The target was a CheW-like domain from Nitrosomonas.

Target sequence: MTINAMPERQSSLTEQINKKAQETSATIPVLGITIGEDRWLIPMSNISEILPVPKITPVFLTQPWFLGVINVRGNVYGLCDLSHYLDNTSTCISAKNRVFLTIPRLGVSYAMLAGSVLGIRNLMEFVPQSDHEDKRPVVAGIYKDRQDRLWRMLNLPALLQLESFQRAGS

Starting antibody Fv, numbered sequentially along its heavy (H:) and light (L:) chains: VH: QVQLVQSGAEVKKPGASVKVSCKAFGYTFTSYYMHWVRQAPGQGLEWVGWIKPADGKTNYAQKFQGRVTMTRDTSISTAYMELSRLRSDDTAVYYCARATKYNTALAIWGQGTMVTVSS VL: DIQMTQSPSSVSASVGDRVTIACRASESIFIELNWYQQRPGKAPQLLIYADDKLASGVPSRFSGSGSGTDFTLTINSLQPEDFATYYCQQTYDLPFTFGGGTKLEIK

The predicted pose of the binder on its target:
Amino acid sequence: MTINAMPERQSSLTEQINKKAQETSATIPVLGITIGEDRWLIPMSNISEILPVPKITPVFLTQPWFLGVINVRGNVYGLCDLSHYLDNTSTCISAKNRVFLTIPRLGVSYAMLAGSVLGIRNLMEFVPQSDHEDKRPVVAGIYKDRQDRLWRMLNLPALLQLESFQRAGS
Amino acid sequence: QVQLVQSGAEVKKPGASVKVSCKAFGYTFTSYYMHWVRQAPGQGLEWVGWIKPADGKTNYAQKFQGRVTMTRDTSISTAYMELSRLRSDDTAVYYCARATKYNTALAIWGQGTMVTVSS
Amino acid sequence: DIQMTQSPSSVSASVGDRVTIACRASESIFIELNWYQQRPGKAPQLLIYADDKLASGVPSRFSGSGSGTDFTLTINSLQPEDFATYYCQQTYDLPFTFGGGTKLEIK
Repeated sequence: MTINAMPERQSSLTEQINKKAQETSATIPVLGITIGEDRWLIPMSNISEILPVPKITPVFLTQPWFLGVINVRGNVYGLCDLSHYLDNTSTCISAKNRVFLTIPRLGVSYAMLAGSVLGIRNLMEFVPQSDHEDKRPVVAGIYKDRQDRLWRMLNLPALLQLESFQRAGS
Repeated sequence: QVQLVQSGAEVKKPGASVKVSCKAFGYTFTSYYMHWVRQAPGQGLEWVGWIKPADGKTNYAQKFQGRVTMTRDTSISTAYMELSRLRSDDTAVYYCARATKYNTALAIWGQGTMVTVSS
Repeated sequence: DIQMTQSPSSVSASVGDRVTIACRASESIFIELNWYQQRPGKAPQLLIYADDKLASGVPSRFSGSGSGTDFTLTINSLQPEDFATYYCQQTYDLPFTFGGGTKLEIK
């Protein structure tokens, strides 16, 4: 209960009202993961499921970051290596890797290969950063945790709409 | 080269205070957290806390809250740890250690400062 | 506070042996675990961070593995300089806590 660290110091009265409750009922769950060496947050509202890396069926004539397809209870998803797509660094898959499935509302059957999972956290534990250098559309915001570590929030809808991402075929 | 050099050994009586210094060389002092870790003779490592040199913010292990004060002087690239109301079980080697870039590991360690508290 | 338990507390081994050292956290720390080596009379040195990443200059005979609550440091083909005490440390949540140490002695 309670607590609540102070959010970014707001310049409006509305934001001050927000802080008084330090609300547990305003929970915003986010998944913490690694992509390469970087820390990322993904809104749990964008994720339908998180699972160990299943068997991957390779697909010819695709971009290197598209690892192939996976079958999850009869449904087929295209599996993308986020580290390779974002940073050109292929993931060496191990038992620590996890895959997360995008929710059906986003209109595509994609699964994302993440590094390791760093837990499900409440976004209210993080302090938003207003001055940052990462302007990629896939970055919805930058945050600091209590240990002053930087985290990037993934804008999954924006990622799925990028032309370069939609062209998994070579 | 990157290194941390600590002040010399101290002998104190119970109830006194001790202040250990840690001077940083070879890197930008304000860019990395400084941690303090102690080790009683024949025992393991115990985290005392950290200081962020850029702004002086600290975090102390609960066991030391109220007795430890960590400070720094950025003009001479030096961090300090002061422990008050000393007891015999505070006898230990006190290390400063510079964190990695993301404050997740202790990459560079000082040589240690022995503090002996004897009645 | 997150408790870190190392086992064994000491182990005897010969040059060339393979040794494993275990570390257990009282709750999940995911991959936020470091390993340090401390030779007698010296300050600790960072060996492994984030579970399995070797610190700069550390020989490849050292490796880390695990996730969640159970972690292992492995030393392949022990060398004379490896006889030391090894500590794990979690950095998932404050306060950062260390395991009790594992002393590796020459047989």

All structures and binding outcomes here were predictions, with no experimental measurements behind them.

Candidate 1 combined L:F30V in CDR-L1 with L:Y49L in the framework, and the calculation disfavored it relative to the starting design, the initial incumbent. L:F30 had rested against target L118 and G119, while L:Y49 only grazed target E37. The variant could not be placed reliably, so its contacts were unknown. Valine may have been too short to cover the strand surface as the ring had, but that substitution was not tested alone.

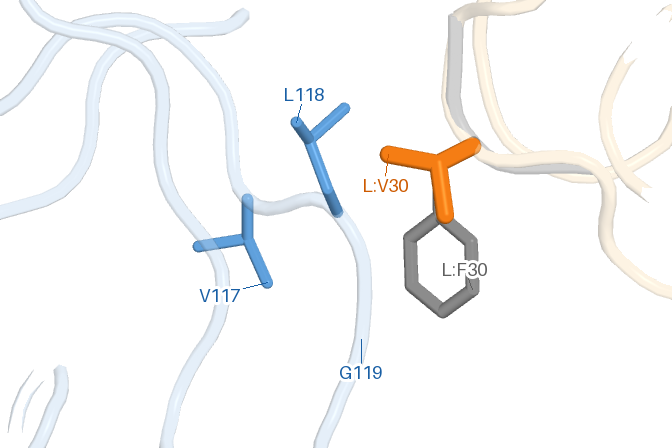
L:F30V overlaid on the incumbent's pose, with the old side chain gray, the new one orange, and target V117, L118 and G119 blue. Throughout, dashed lines are the polar contacts of just the one model drawn; the text goes by what most predictions agree on, which may be fewer bonds.

Candidate 2, carrying L:D51Y in CDR-L2 and L:D93Q in CDR-L3, was inferior by the score. L:D51 had formed a salt bridge with target K96, and L:D93 had made marginal contact with target Q147. No dependable binding geometry emerged. Either the loss of negative charge or the bulk of tyrosine could have contributed.

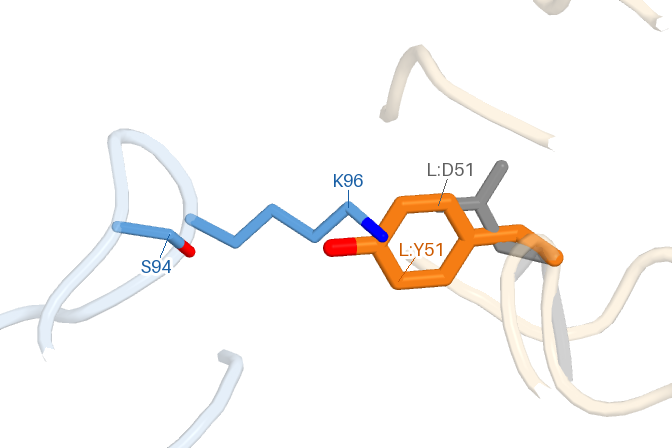
L:D51Y superimposed on the incumbent's pose beside target S94 and K96.

With L:F30M and L:Y49K in candidate 3, the modelled interface deteriorated. A flexible chain replaced the ring lying on target L118 and G119, and a positive charge entered the framework near target E37. Lysine could in principle pair with that glutamate, but the pose was too uncertain to show any such interaction.

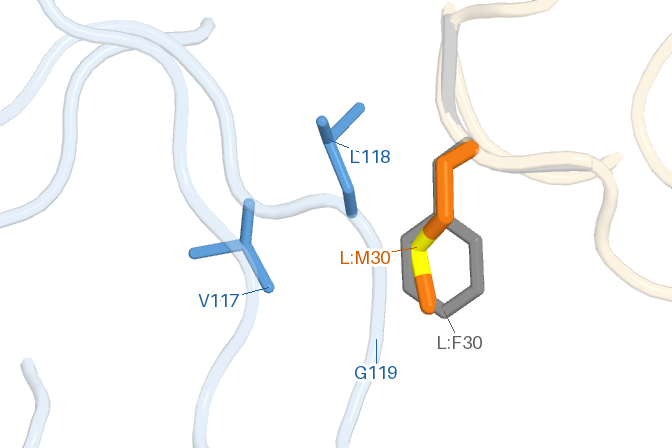
L:F30M laid onto the incumbent's pose, with target V117, L118 and G119.

Candidate 4 introduced L:D51N, L:D52T and L:L94D and was disfavored by the calculation. The CDR-L2 aspartates had both paired with target K96, and L:L94 in CDR-L3 had packed against target Q147. Neutralizing the acidic pair while charging a packing residue plausibly harmed both sites, although no trustworthy pose was available to confirm this.

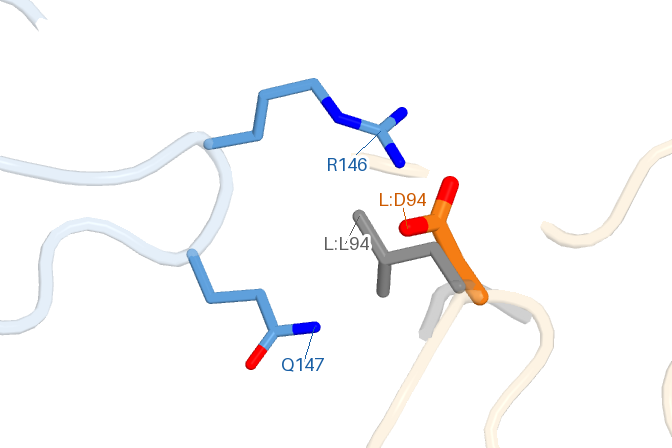
L:L94D overlaid on the incumbent's pose near target R146 and Q147.

Candidate 5 made the single substitution L:I31N, which was inferior by the score. This CDR-L1 isoleucine had packed against target S116 and L118, whereas the asparagine variant had no well-defined placement. Asparagine is similar in size but polar, so the result suggested that nonpolar contact with this strand mattered.

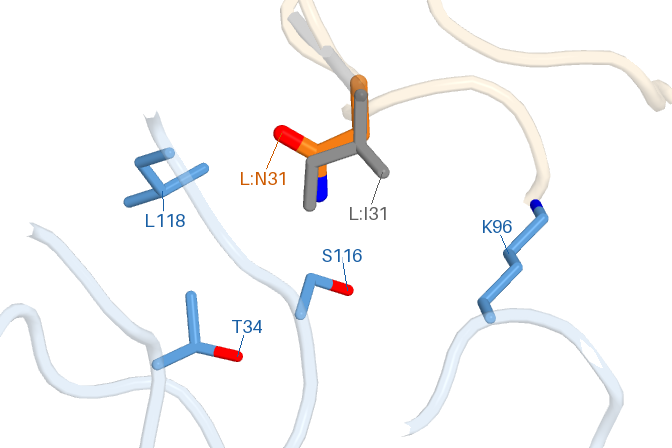
L:I31N with target T34, K96, S116 and L118.

In candidate 6, L:I31W was paired with L:K53R, and the modelled interface deteriorated. L:K53 in CDR-L2 had made no stable contact, which left the loss of isoleucine's fit against target S116 and L118 as the likelier cause. Tryptophan may have been too large, but an unreliable pose and the accompanying substitution kept that open.

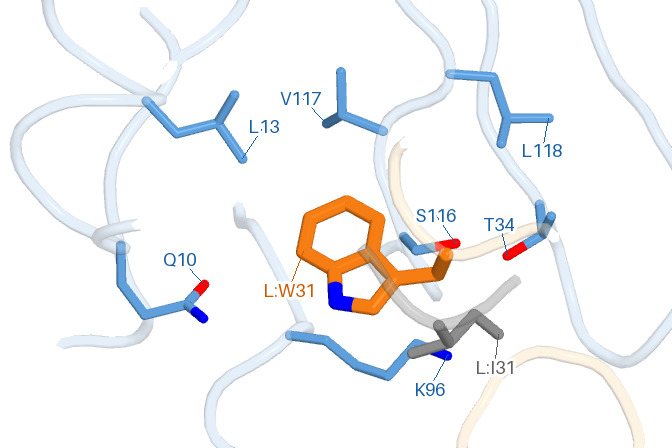
L:I31W among target residues including K96, S116, V117 and L118.

Candidate 7 carried L:D51M alone and was about level with the incumbent by the score. The salt bridge to target K96 gave way to methionine packing against the same lysine, and L:K53 now lay close to that like charge. A lysine's long hydrocarbon stem offers a packing surface, which may have compensated for the lost ion pair. The charge at L:51 thus appeared dispensable with L:D52 still present. The substitution was not carried forward.

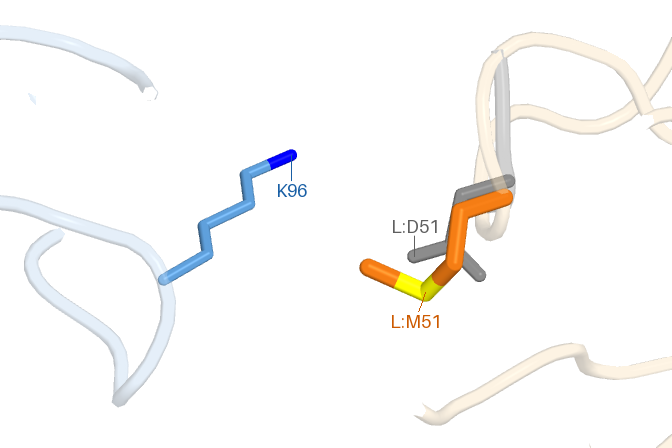
L:D51M next to target K96.

Candidate 8 brought together H:Y102N in CDR-H3, L:D51P and L:D52S, and the calculation disfavored it. H:Y102 had only brushed target D38 and R149, while the aspartates had held target K96. The new contacts could not be assigned. As in candidate 4, both acids were gone, and proline may also have distorted CDR-L2.

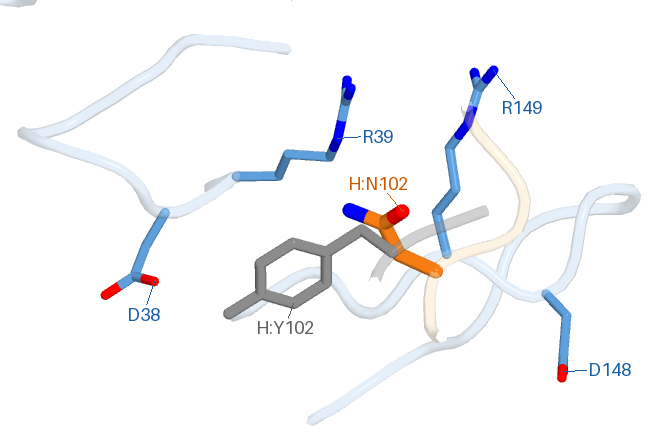
H:Y102N with target D38, R39, D148 and R149.

The neighboring substitutions L:F30I and L:I31Q made candidate 9 inferior by the score. Together, the original residues had covered target S116, L118 and G119. The variant lacked a convincing pose, but trading a ring for a smaller side chain and a nonpolar residue for an amide probably eroded that packing.

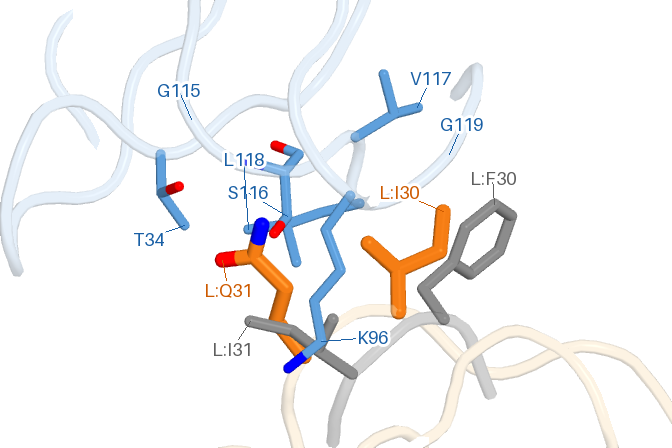
L:F30I and L:I31Q superimposed on the incumbent's pose, with target residues including S116, L118 and G119.

Candidate 10 combined L:F30E, L:D51E and L:Y92W, and the modelled interface deteriorated. L:F30E put a charge where the ring had met target L118 and G119. L:D51E lengthened an acid paired with target K96, and L:Y92W enlarged a CDR-L3 residue whose backbone had hydrogen-bonded to target Q147. The charge at L:30 was a plausible liability, though the substitutions were not separated and the binding geometry was unresolved.

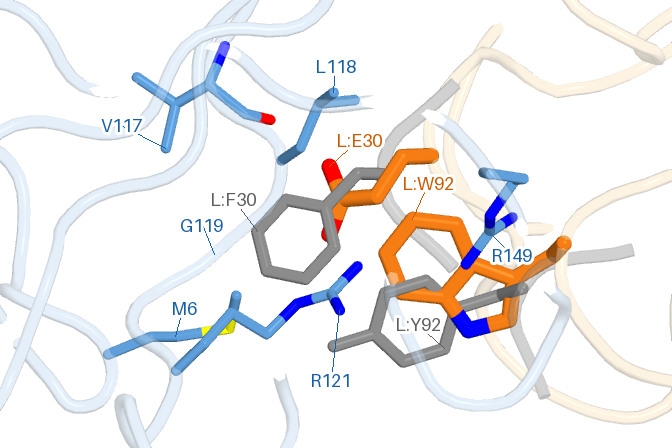
L:Y92W and L:F30E with target residues including L118, G119, R121 and R149.

Candidate 11 paired H:Y102E with L:F96L in CDR-L3 and was strongly favored by the calculation, becoming the incumbent. The substituted residues' own contacts explained little. H:Y102 had skimmed target D38 and R149, and the glutamate only skimmed R149; phenylalanine's packing on target Q147 dwindled to a faint contact from leucine.

The gains appeared elsewhere. H:W50 packed against target D148, H:N103 hydrogen-bonded to the backbone of target Q147, and the backbone of L:G66 hydrogen-bonded to target K96. An acid may have suited the neighborhood of target R39 and R149, and smaller side chains may have let the loops settle, but neither substitution could be credited individually.

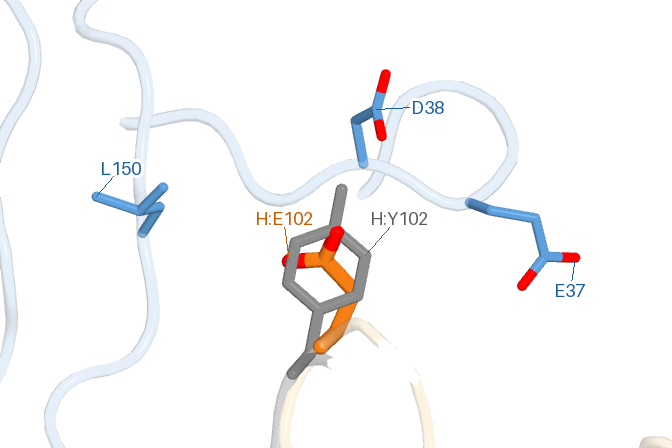
H:Y102E with target E37, D38 and L150.

Candidate 12 added H:Y33N in CDR-H1, L:E32W in CDR-L1 and L:Y49H, and it was superior by the score. All three passed into the new incumbent. L:E32 had formed salt bridges with target R39, R121 and R149 while packing on L118. Tryptophan instead lay against target L118, R149 and W151 and hydrogen-bonded to the L118 backbone. H:Y33 had hydrogen-bonded to and packed against target D148, whereas asparagine scarcely reached Q147 and D148. L:Y49H gave up a marginal contact with target E37.

The pose also shifted. H:W50 moved from target D148 to Q147, H:K52 packed against target D148, and H:E102 against target R39. The salt bridge from H:K57 to target D148 and the bond from L:G66 to target K96 disappeared. With so much rearranged, the benefit could not be traced to one substitution.

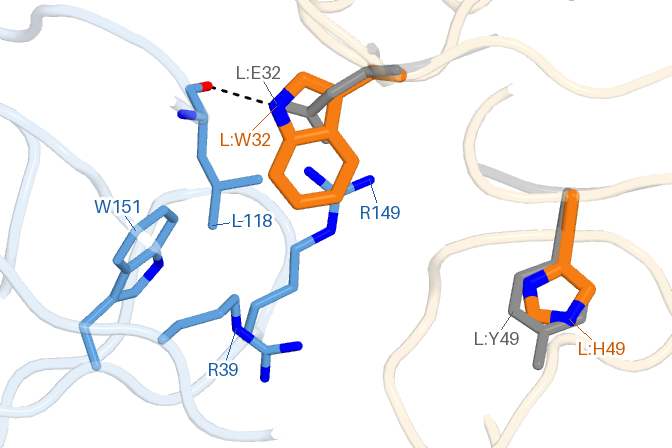
L:E32W and L:Y49H with target R39, L118, R149 and W151, the previous binder laid onto the new pose.

In candidate 13, L:W32E restored the glutamate, and the modelled interface improved, making this the incumbent. Salt bridges with target R39, R121 and R149 returned, and packing on L118 persisted. H:N33 gained a hydrogen bond to target D148, and H:W50 regained packing there. These gains apparently outweighed the loss of H:E102's packing and salt bridge with target R39 and of H:N103's bond to target Q147.

This isolated comparison suggested that a carboxylate suited the arginine cluster better than a large aromatic group. It also implied that candidate 12 had advanced despite its tryptophan, through H:Y33N, L:Y49H or both.

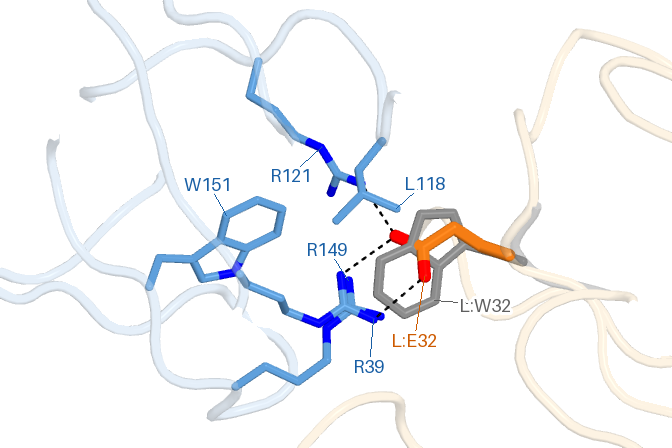
L:W32E with target R39, L118, R121, R149 and W151.

Candidate 14, with L:L94W alone, was far inferior by the score. Leucine had packed against target R146 and Q147, but tryptophan kept only Q147. H:W50 lost its packing on target Q147, and L:Y92 lost its packing on target R121 while gaining a backbone hydrogen bond to Q147. The large ring probably disturbed the fit of its neighbors around this target loop.

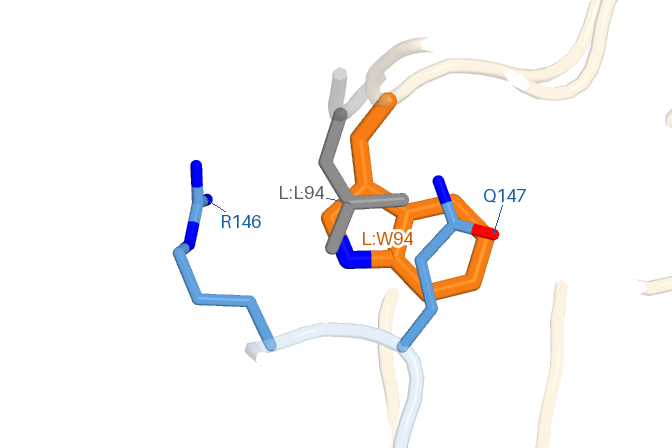
L:L94W beside target R146 and Q147.

Candidate 15 placed H:E102D and H:T104H in CDR-H3, and the modelled interface deteriorated sharply. Aspartate preserved the backbone hydrogen bond to target R39. Histidine, like threonine, hydrogen-bonded to target Q147, and it added packing and a bond to that residue's backbone. L:Y92 also gained a backbone bond there. However, target R121 lost its salt bridge with L:E32 and its packing with L:Y92, and L:L94 came away from target R146. Richer contact at target Q147 seemed to come at the light chain's expense, though either substitution could have been responsible.

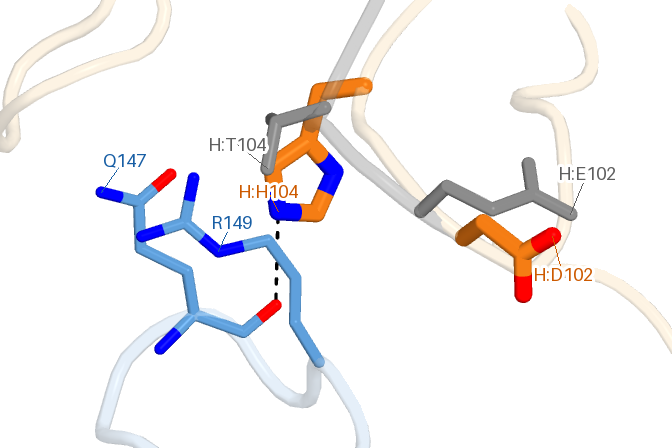
H:T104H and H:E102D with target Q147 and R149.

Candidate 16 introduced L:Y92V and was disfavored by the calculation. Tyrosine had packed against target R121 and hydrogen-bonded to it through its own backbone. Valine made only a backbone bond to target Q147. A short branched side chain presumably could not replace the broad face that the ring offered to arginine.

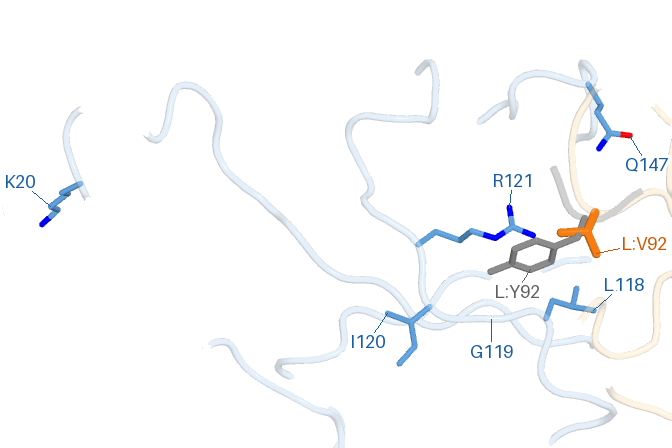
L:Y92V among target residues including I120, R121 and Q147.

Candidate 13 was the best design overall, far superior to the start by the score and with a confidently predicted interface. It carried H:Y33N, H:Y102E, L:Y49H and L:F96L.

Final sequence: VH: QVQLVQSGAEVKKPGASVKVSCKAFGYTFTSYNMHWVRQAPGQGLEWVGWIKPADGKTNYAQKFQGRVTMTRDTSISTAYMELSRLRSDDTAVYYCARATKENTALAIWGQGTMVTVSS VL: DIQMTQSPSSVSASVGDRVTIACRASESIFIELNWYQQRPGKAPQLLIHADDKLASGVPSRFSGSGSGTDFTLTINSLQPEDFATYYCQQTYDLPLTFGGGTKLEIK

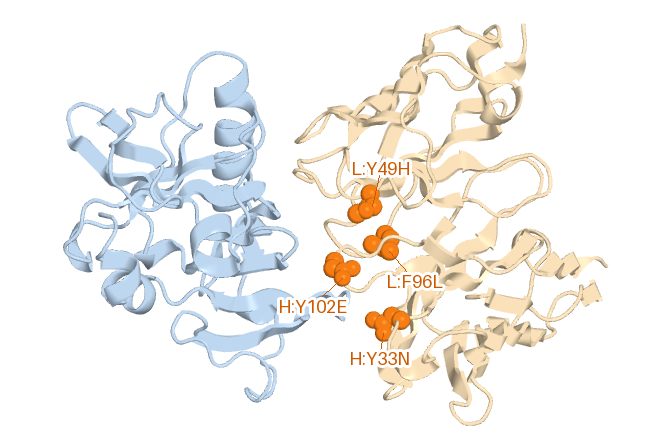
The whole final complex, with the target pale blue, the binder pale orange and side chains differing from the start as orange spheres.

Taken together, the predictions favored nonpolar cover for target S116 to G119, supplied by L:F30 and L:I31, and acids facing the target's basic residues. Glutamate at L:32 was preferred to tryptophan against target R39, R121 and R149. L:D51 and L:D52 met target K96, although methionine was tolerated at L:51, and L:D93 paired with target R146. Tyrosine at L:92 suited target R121, and a medium-sized leucine at L:94 suited target R146 and Q147. On the heavy chain, polar H:N33 and H:T104, aromatic H:W50 and basic H:K52 engaged target Q147 and D148, while H:E102, favored together with L:L96, met target R39 through its backbone.

The predictions argued against a polar residue at L:31, extra bulk at L:94 and a small side chain at L:92. With less certainty, since the substitutions came in combinations, they also argued against replacing L:F30, enlarging L:I31, removing both CDR-L2 acids, or pairing a shorter acid at H:102 with histidine at H:104. Added contacts with target Q147 did not improve predicted binding when contacts with target R121 were lost alongside them.